# A helical minibinder against a Cyanovirin-N domain protein

The starting design is a 74-residue helical minibinder, and the model finds no convincing way to seat it on its target, a Cyanovirin-N domain-containing protein from Eurotiales. All structures and outcomes here are computed, and none has been checked by experiment.

Target sequence: MSFHQSSEDIHIRQEDGSTMLLARVRNNAGQLIQRKIRLDDHIGNTDGWFIWGGNNFTRTARNIALEHTQYGPKLCADLEMRDGGSRGRQGVMLSDKIGNEDGHLRFLGP

Starting design: DLSDEEYFALLAEKFKDDEIARRLIARFYAYAKKRSSTDFIDLFLSFITSSGIQFSDSEQKALSAMYDFLAELQ

Co-folded model of the target and the binder:
């Protein structure tokens, strides 16, 4: 089950130059526990594309926002290319690689 | 709204003379068969995000052109 289906109050916040994902995450006992995971540990910017398994995307991102879609939370941003250009607004579905392990947010690997 | 197969047909036709794009479309098609559902442009971005480090400069140019084309269809 994707983490967004077992979590509430899913949002992002900027902290110390990084983007944090915050949510109340349901554990196996049915309890909602406030958790956060640092997205910059797992998401990067490669030439203007988001990349899972990279890092520090926030440093070259602008207009960072979370969109709530019928398919889950979508991280959106304008990402700087190597040449300084832009590819327009980029997005990544966080439930693709963020999971809920007994009430803990986990990066599931690239 | 177009189906995934209709979007793939439009991509294949638009980029039929671009060998790099044709190979990328084939890779994207294989990726898409492993996923259940999402909007097509988000599916394309998911393909790139899961594979972006592995693309050459020529492939990245083709991906940009494909993205621009899909954005125009939305």
């Amino acid at each position: 089950m994707s983490f967004h289906q077992s979590s509430e109050d899913i949002h992002i916040r900027q902290e110390d130059g990084s983007t944090m994902l915050l949510a109340r995450v349901r554990n196996n006992a049915g309890q909602l526990i406030q958790r956060k995971i640092r997205l910059d540990d797992h998401i990067g910017n490669t030439d203007g594309w988001f990349i899972w398994g990279g890092n520090n995307f926030t440093r070259t991102a602008r207009n960072i926002a979370l969109e709530h879609t019928q398919y889950g939370p979508k991280l959106c941003a304008d990402l700087e290319m190597r040449d300084g250009g832009s590819r327009g607004r980029q997005g990544v579905m966080l439930s693709d690689k963020i999971g809920n392990e007994d009430g803990h947010l986990r990066f599931l690997g690239p | 709204d177009l189906s995934d197969e209709e979007y793939f047909a439009l991509l294949a036709e638009k980029f039929k003379d671009d060998e790099i794009a044709r190979r990328l479309i084939a890779r994207f098609y294989a990726y898409a068969k492993k996923r259940s559902s999402t909007d097509f442009i988000d599916l394309f971005l998911s393909f790139i995000t899961s594979s972006g480090i592995q693309f050459s400069d020529s492939e990245q140019k083709a991906l940009s052109a494909m993205y621009d084309f899909l954005a125009e269809l939305q």

Each variant is built on the best design so far, called the reference, and is compared with it.

## 1. p.Arg35Leu

If p.Arg35Leu is tested, it is predicted to come out about level with the reference. The edit replaces a positive charge in a binder loop with a hydrocarbon side chain. Arg35 has no defined partner in the unplaced starting design, and Leu35 finds no lasting one on the target. The edit is not kept.

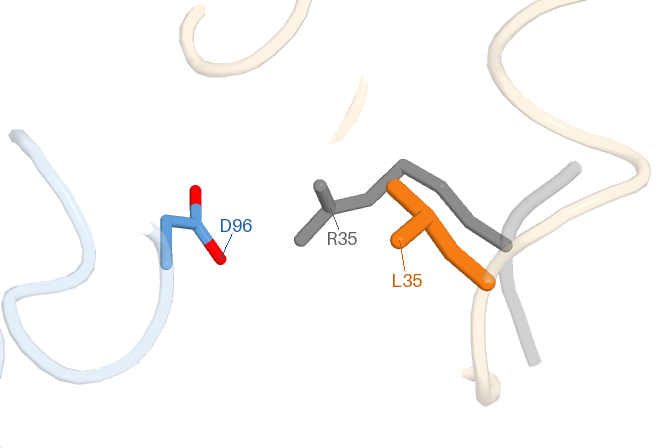
The p.Arg35Leu edit near target Asp96, with the old side chain gray, the new one orange and target residues blue. Each close-up shows one of several predicted models, with close polar atoms joined by dashes; a bond that most other predictions lack is treated as absent in the text.

## 2. p.Tyr67Thr

In the model, p.Tyr67Thr appears detrimental to binding. A large aromatic side chain in the binder's helix 4 gives way to a short, branched one that is less suited to helices. Neither version docks convincingly, so contacts cannot explain the decline. Tyr67 stays.

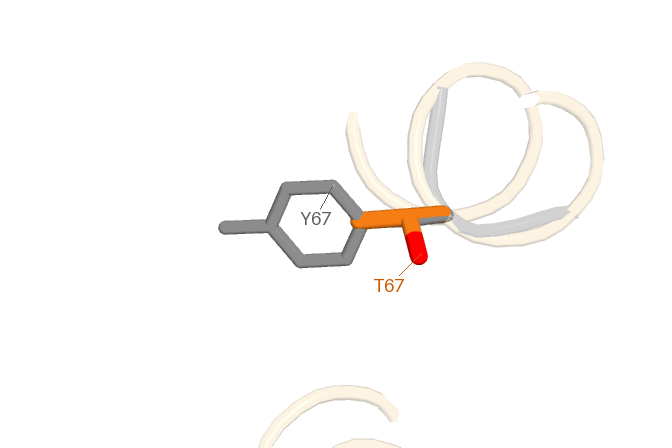
The p.Tyr67Thr edit, with the old binder laid onto the new pose and no target residue close enough to draw.

## 3. p.Ser50Met

Given p.Ser50Met, the model would expect diminished binding. The edit puts a long, flexible, nonpolar side chain in place of a small hydroxyl in the binder's helix 3. The binder's placement is uncertain both before and after, which leaves the cause unknown. Ser50 stays.

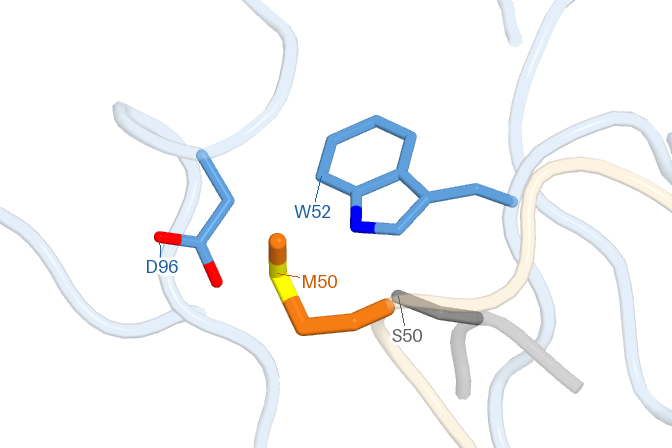
The p.Ser50Met edit with target Trp52 and Asp96.

## 4. p.Asp57Tyr

The p.Asp57Tyr edit is predicted to make the binder hold its target much as before. It trades an acid in helix 4 for an aromatic ring, but the ring forms no persistent contact with the target. Extra surface presumably offers little without a partner to rest against. The starting design remains the reference.

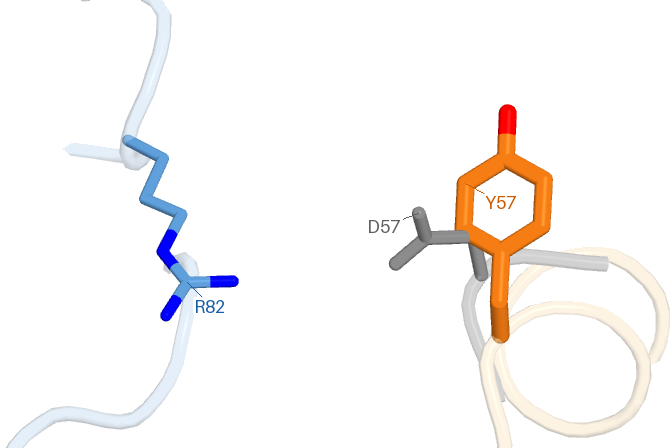
The p.Asp57Tyr edit with target Arg82.

## 5. p.Thr49Ala

The predicted interaction between the target and the p.Thr49Ala variant benefits greatly. With Thr49 in helix 3, the binder has no reliable placement. With Ala49 it docks, resting that residue against target Phe50 and making a backbone-to-backbone hydrogen bond with target Trp52, both in a strand.

Such a bond requires the main chains to come close. A likely reading is that alanine's methyl group allows this approach while threonine's branched side chain obstructs it. Alanine also favors the helix it sits in. This variant becomes the reference.

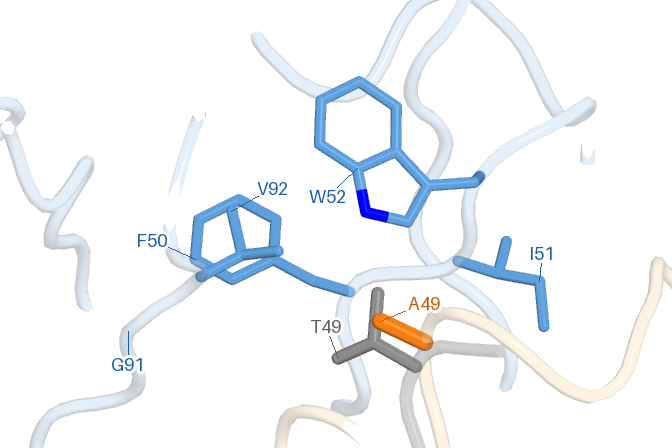
The p.Thr49Ala edit with target Phe50, Ile51, Trp52, Gly91 and Val92.

## 6. p.Ser36Ala and p.Tyr67Arg

When p.Ser36Ala and p.Tyr67Arg are modeled together, the complex is destabilized. In the binder's loop, Ser36 has no regular partner and Ala36 only grazes target Tyr71. Binder Tyr67 lies against target Trp49 and Arg87, and hydrogen-bonds to target Gln90 and the Arg87 backbone. Arg67 keeps only the Trp49 contact and bonds instead to the backbone of target Arg89.

New contacts from binder Asp42 to target Lys74 and from binder Leu45 to target Gln90 do not compensate. Losing the tyrosine and placing a positive charge near target arginines is the plausible cost, though the edits are not separated. Neither is kept.

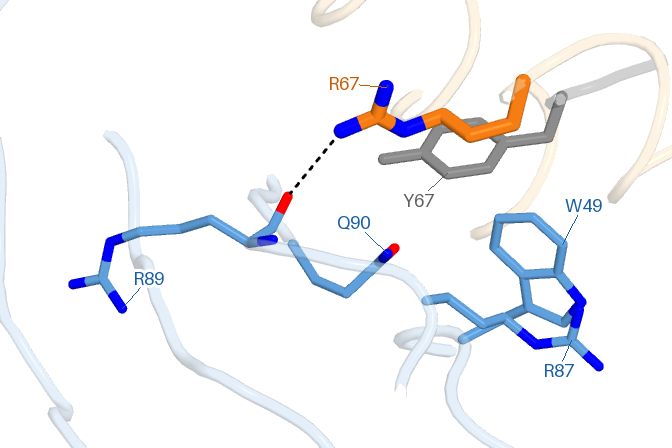
The p.Tyr67Arg edit with target Trp49, Arg87, Arg89 and Gln90.

## 7. p.Ile48Leu

If p.Ile48Leu is tested, it is expected to fall behind the reference. Both side chains reach target Trp49 from the binder's helix 3, but in the variant, binder Leu63 loses its own contact with that ring. Moving the side-chain branch outward may disturb how the helices fit around the tryptophan. Ile48 stays.

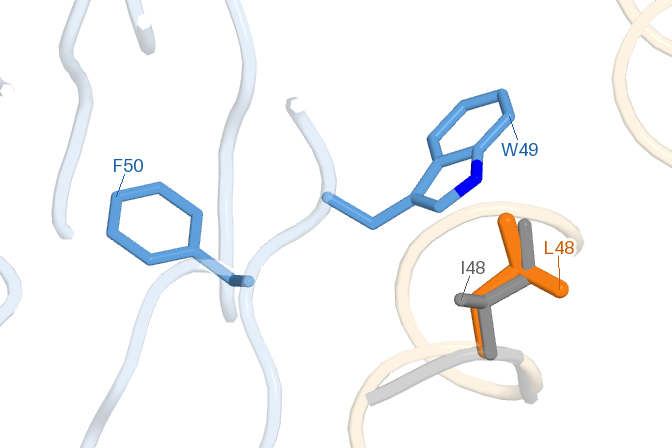
The p.Ile48Leu edit with target Trp49 and Phe50.

## 8. p.Thr38Ser and p.Leu45Gln

Together, p.Thr38Ser and p.Leu45Gln appear beneficial to predicted binding. In the binder's loop, Thr38 rests on target Tyr71, whereas the smaller Ser38 only brushes it. In helix 3, Leu45 leans on target Trp49, whereas Gln45 hydrogen-bonds to target Gln90.

An amide suits this spot where aromatic and polar target residues meet, and the new bond may outweigh the lost packing. Neither edit is tried alone, however, so the gain belongs to the pair. Both enter the reference.

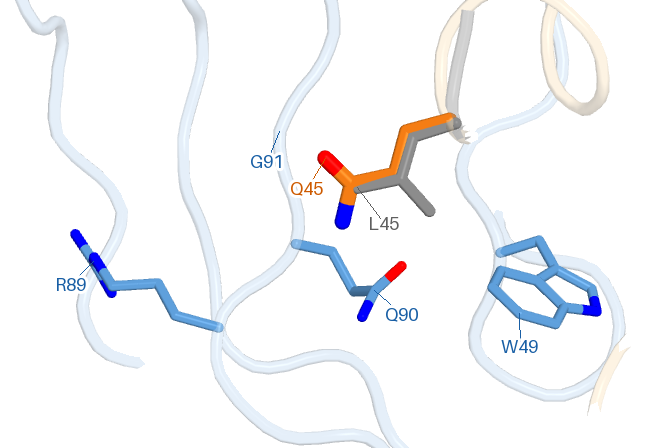
The p.Leu45Gln edit with target Trp49, Arg89, Gln90 and Gly91.

## 9. p.Gln45Leu and p.Ala49Ser

Given p.Gln45Leu and p.Ala49Ser, the model would expect greatly diminished binding. Binder position 45 gives up its hydrogen bond to target Gln90 and returns to target Trp49. Binder Ser49 preserves alanine's contact with target Phe50 and its backbone bond to target Trp52.

The loss is larger than the gain in variant 8, which hints that serine adds a cost, perhaps by putting a hydroxyl in a tight, nonpolar spot. The shares of the two edits remain unresolved, and both are dropped.

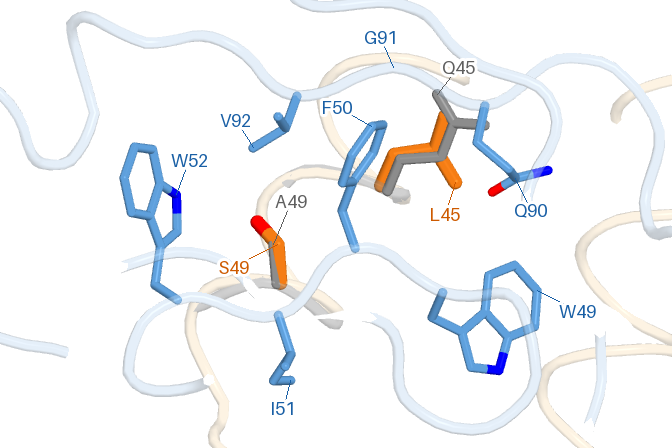
The p.Gln45Leu and p.Ala49Ser edits with target Trp49, Phe50, Trp52 and Gln90.

## 10. p.Ala49Gly and p.Ser64Lys

Combining p.Ala49Gly and p.Ser64Lys is predicted to make the binder hold its target far less well. Binder Gly49 retains the backbone bond to target Trp52 but has no methyl group to set against target Phe50. In helix 4, Ser64 hydrogen-bonds to target Arg87; Lys64 merely lies against it, and binder Tyr67 loses its packing there.

Glycine may leave a gap and loosen the helix, while lysine brings like charges together. Either could account for the loss, and neither is kept.

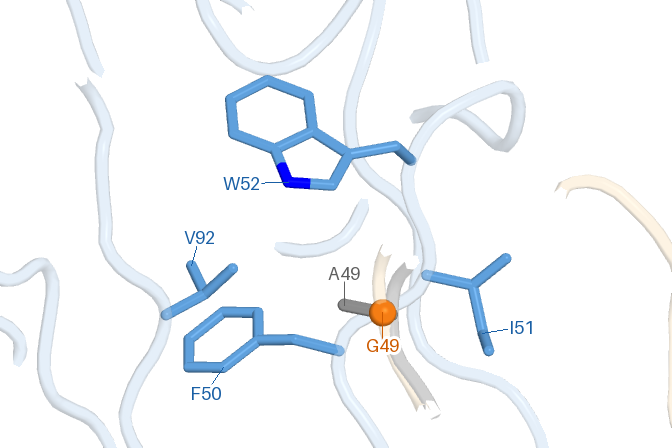
The p.Ala49Gly edit with target Phe50, Ile51, Trp52 and Val92.

## 11. p.Ser37Glu

The modeled interaction between the target and the p.Ser37Glu variant is essentially unaffected. Binder Ser37 skims target Tyr71, and the longer Glu37 makes fuller contact. Both partners lie in loops, where flexibility may limit what added contact is worth. Ser37 stays.

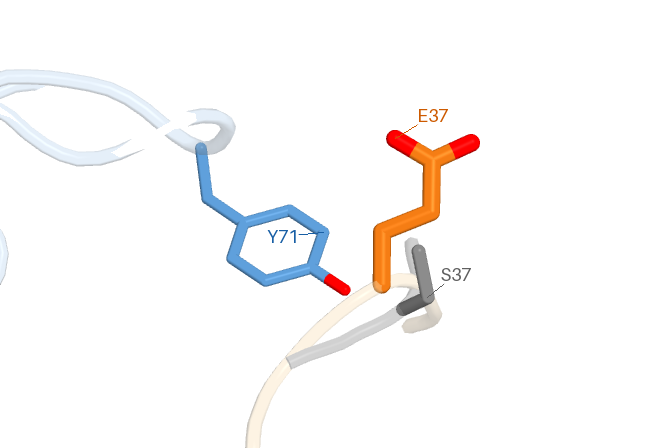
The p.Ser37Glu edit with target Tyr71.

## 12. p.Gln60Phe

When p.Gln60Phe is modeled, the complex is stabilized. From the binder's helix 4, Gln60 touches target Asp47 and hydrogen-bonds to target Trp49. Phe60 instead covers target Thr46, Trp49 and Ile51, a largely nonpolar strand surface that probably suits a ring better than an amide.

Other contacts shift too. Binder Gln45 now lies against target Gln90 and bonds to the backbone of target Gly91, and binder Ile53 meets target Ile51, while binder Ser46 loses a hydrogen bond to target Asp96. This variant becomes the reference.

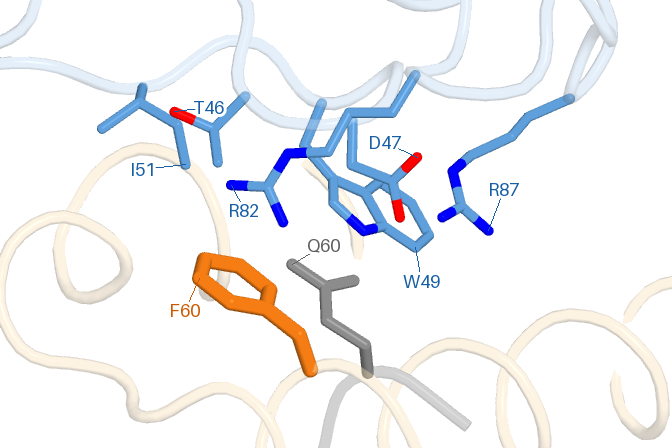
The p.Gln60Phe edit with target Thr46, Asp47, Trp49 and Ile51.

## 13. p.Gln45Asn

If p.Gln45Asn is tested, it is predicted to trail the reference. Binder Asn45 still hydrogen-bonds to target Gln90, and it now touches and bonds to target Trp49. However, it loses glutamine's packing against Gln90 and its bond to the target's Gly91 backbone. Binder Tyr67 also loses its bond to Gln90, although binder Leu63 gains contact with Trp49.

The amide is the same but sits one carbon closer to the helix, so reach seems to matter here. Gln45 stays.

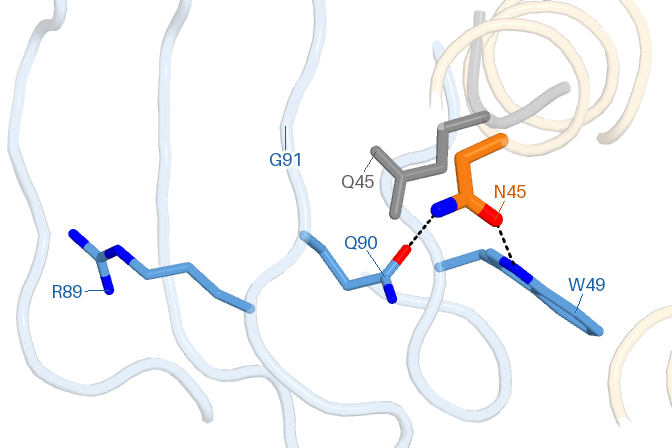
The p.Gln45Asn edit with target Trp49, Arg89, Gln90 and Gly91.

## 14. p.Tyr31Phe

In the model, p.Tyr31Phe appears inconsequential for binding. Tyr31, in the binder's helix 2, has only a glancing contact with target Asp96, which fades once the hydroxyl is removed. That contact apparently contributes little. The reference is unchanged.

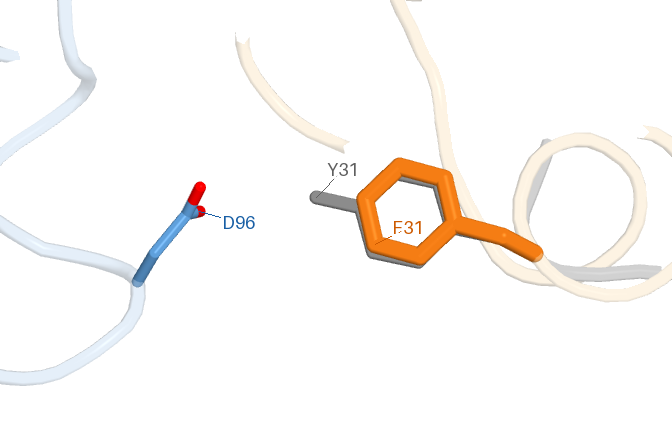
The p.Tyr31Phe edit with target Asp96.

## 15. p.Phe44Tyr

Given p.Phe44Tyr, the model would expect roughly unaltered binding. Either ring in the binder's helix 3 just reaches target Trp49, and the added hydroxyl finds no hydrogen-bond partner on the target. Binder Ala49 picks up contact with target Val92, without evident benefit. Phe44 stays.

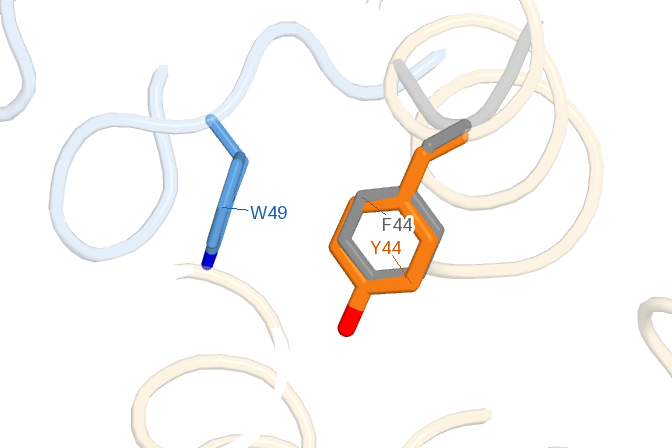
The p.Phe44Tyr edit with target Trp49.

## 16. p.Leu63Ile

The p.Leu63Ile edit is predicted to leave the binder's hold on the target about the same. From helix 4, Leu63 is in slight contact with target Trp49, and Ile63 sits more fully against it. The ring already has other nonpolar neighbors, which may explain why the closer fit adds nothing clear. Leu63 stays.

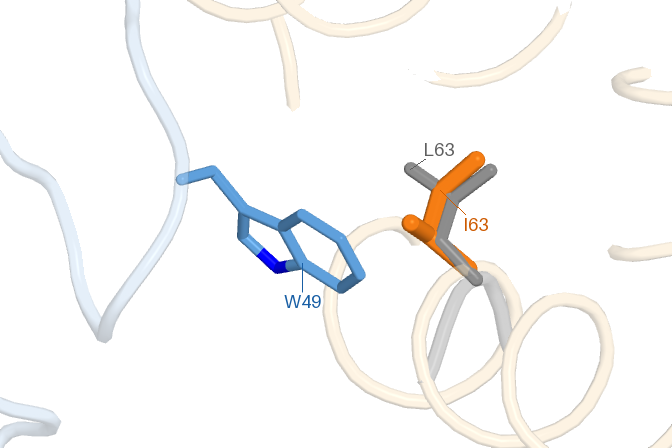
The p.Leu63Ile edit with target Trp49.

## 17. p.Ser64Gly

The computed interaction between the target and the p.Ser64Gly variant is largely unaffected. Binder position 64 loses its hydrogen bond to target Arg87 and only skirts that residue and target Trp49, while binder Ala49 gains contact with target Val92.

The serine's bond therefore looks dispensable, and its loss alone is unlikely to explain variant 10. The edit is not kept.

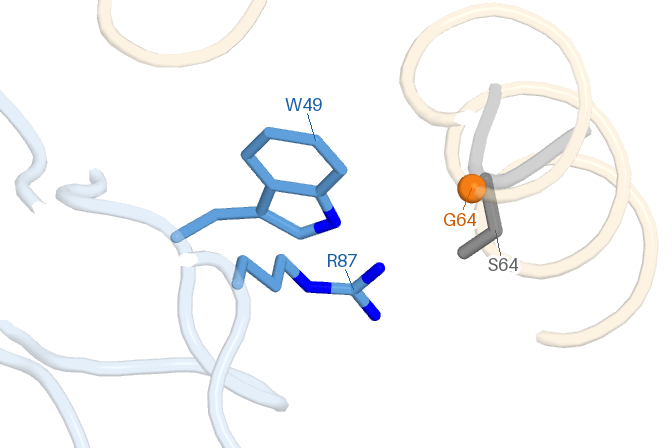
The p.Ser64Gly edit with target Trp49 and Arg87.

## 18. p.Asp42Asn

When p.Asp42Asn is modeled, the complex is about as stable as before. Asp42, in the binder's helix 3, forms a salt bridge with target Lys74, and the neutral Asn42 replaces it with a hydrogen bond. A polar partner seems sufficient for this lysine, with or without the charge. Asp42 stays.

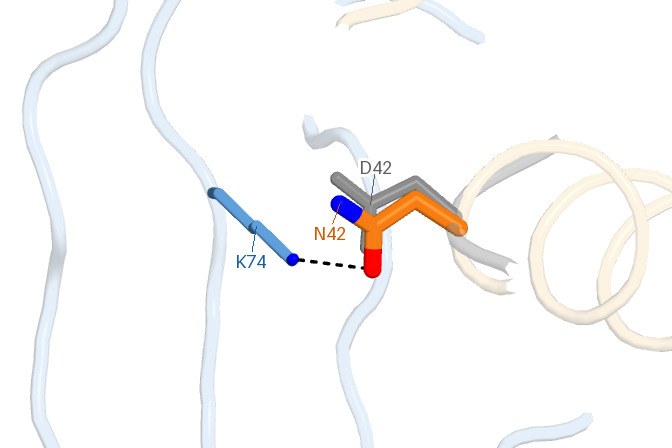
The p.Asp42Asn edit with target Lys74.

## 19. p.Ile48Val

If p.Ile48Val is tested, it is expected to come out about even with the reference. Binder Val48 maintains the contact with target Trp49, and binder Phe44 settles closer to that ring. Valine, like isoleucine, branches next to the backbone, while the leucine of variant 7 does not. Shape may thus matter more than size, though those comparisons use different references. Ile48 stays.

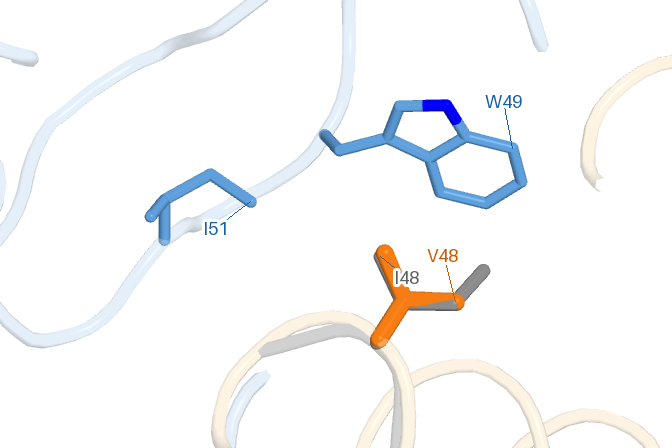
The p.Ile48Val edit with target Trp49 and Ile51.

## The resulting design

The best design is variant 12, which carries p.Thr38Ser, p.Leu45Gln, p.Ala49 in place of Thr49, and p.Gln60Phe. It is predicted to bind far better than the starting design, and the model is confident of its interface.

Final design: DLSDEEYFALLAEKFKDDEIARRLIARFYAYAKKRSSSDFIDLFQSFIASSGIQFSDSEFKALSAMYDFLAELQ

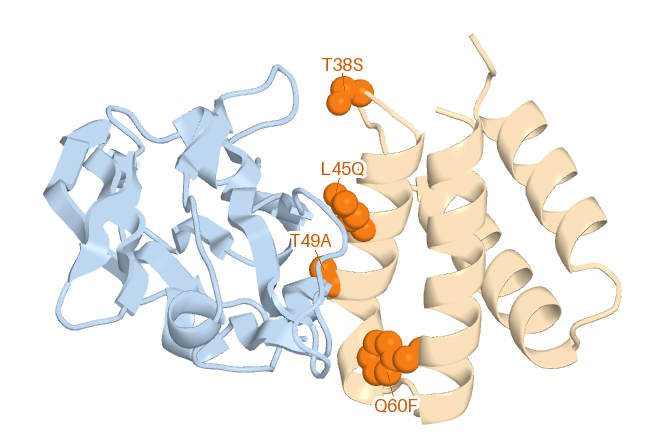
The whole final complex, with the target pale blue, the binder pale orange and the side chains that differ from the start as orange spheres.

## What the predictions favor

The predictions favor a binder whose helices 3 and 4 gather around target Trp49 and the strand continuing through Trp52. The clearest preference is for alanine at binder position 49, against target Phe50 and close enough for a backbone bond to Trp52. Threonine is strongly disfavored there. Serine and glycine are suspect, although each is seen only alongside another edit.

The target patch of Thr46, Trp49 and Ile51 favors phenylalanine over glutamine at binder position 60, with binder Ile53 also meeting Ile51. Binder position 48 accepts isoleucine or valine against Trp49, but leucine fares worse.

The neighboring polar surface favors hydrogen-bonding groups with enough reach. Glutamine at binder position 45 engages target Gln90 and the Gly91 backbone, and does better than asparagine. Binder Tyr67 links target Trp49, Arg87 and Gln90, and both variants that replace it decline. Positive charges at binder positions 64 and 67, near target Arg87, are best avoided, though that evidence comes from paired edits.

The margins appear more forgiving: binder positions 31, 37, 42, 44, 63 and 64 each accept a substitution with little predicted effect. Binder Ser36 and Ser38 rest on target Tyr71 in the final model, and binder Arg35 forms a salt bridge with target Asp96, but none is edited alone in a docked design, so their value remains open.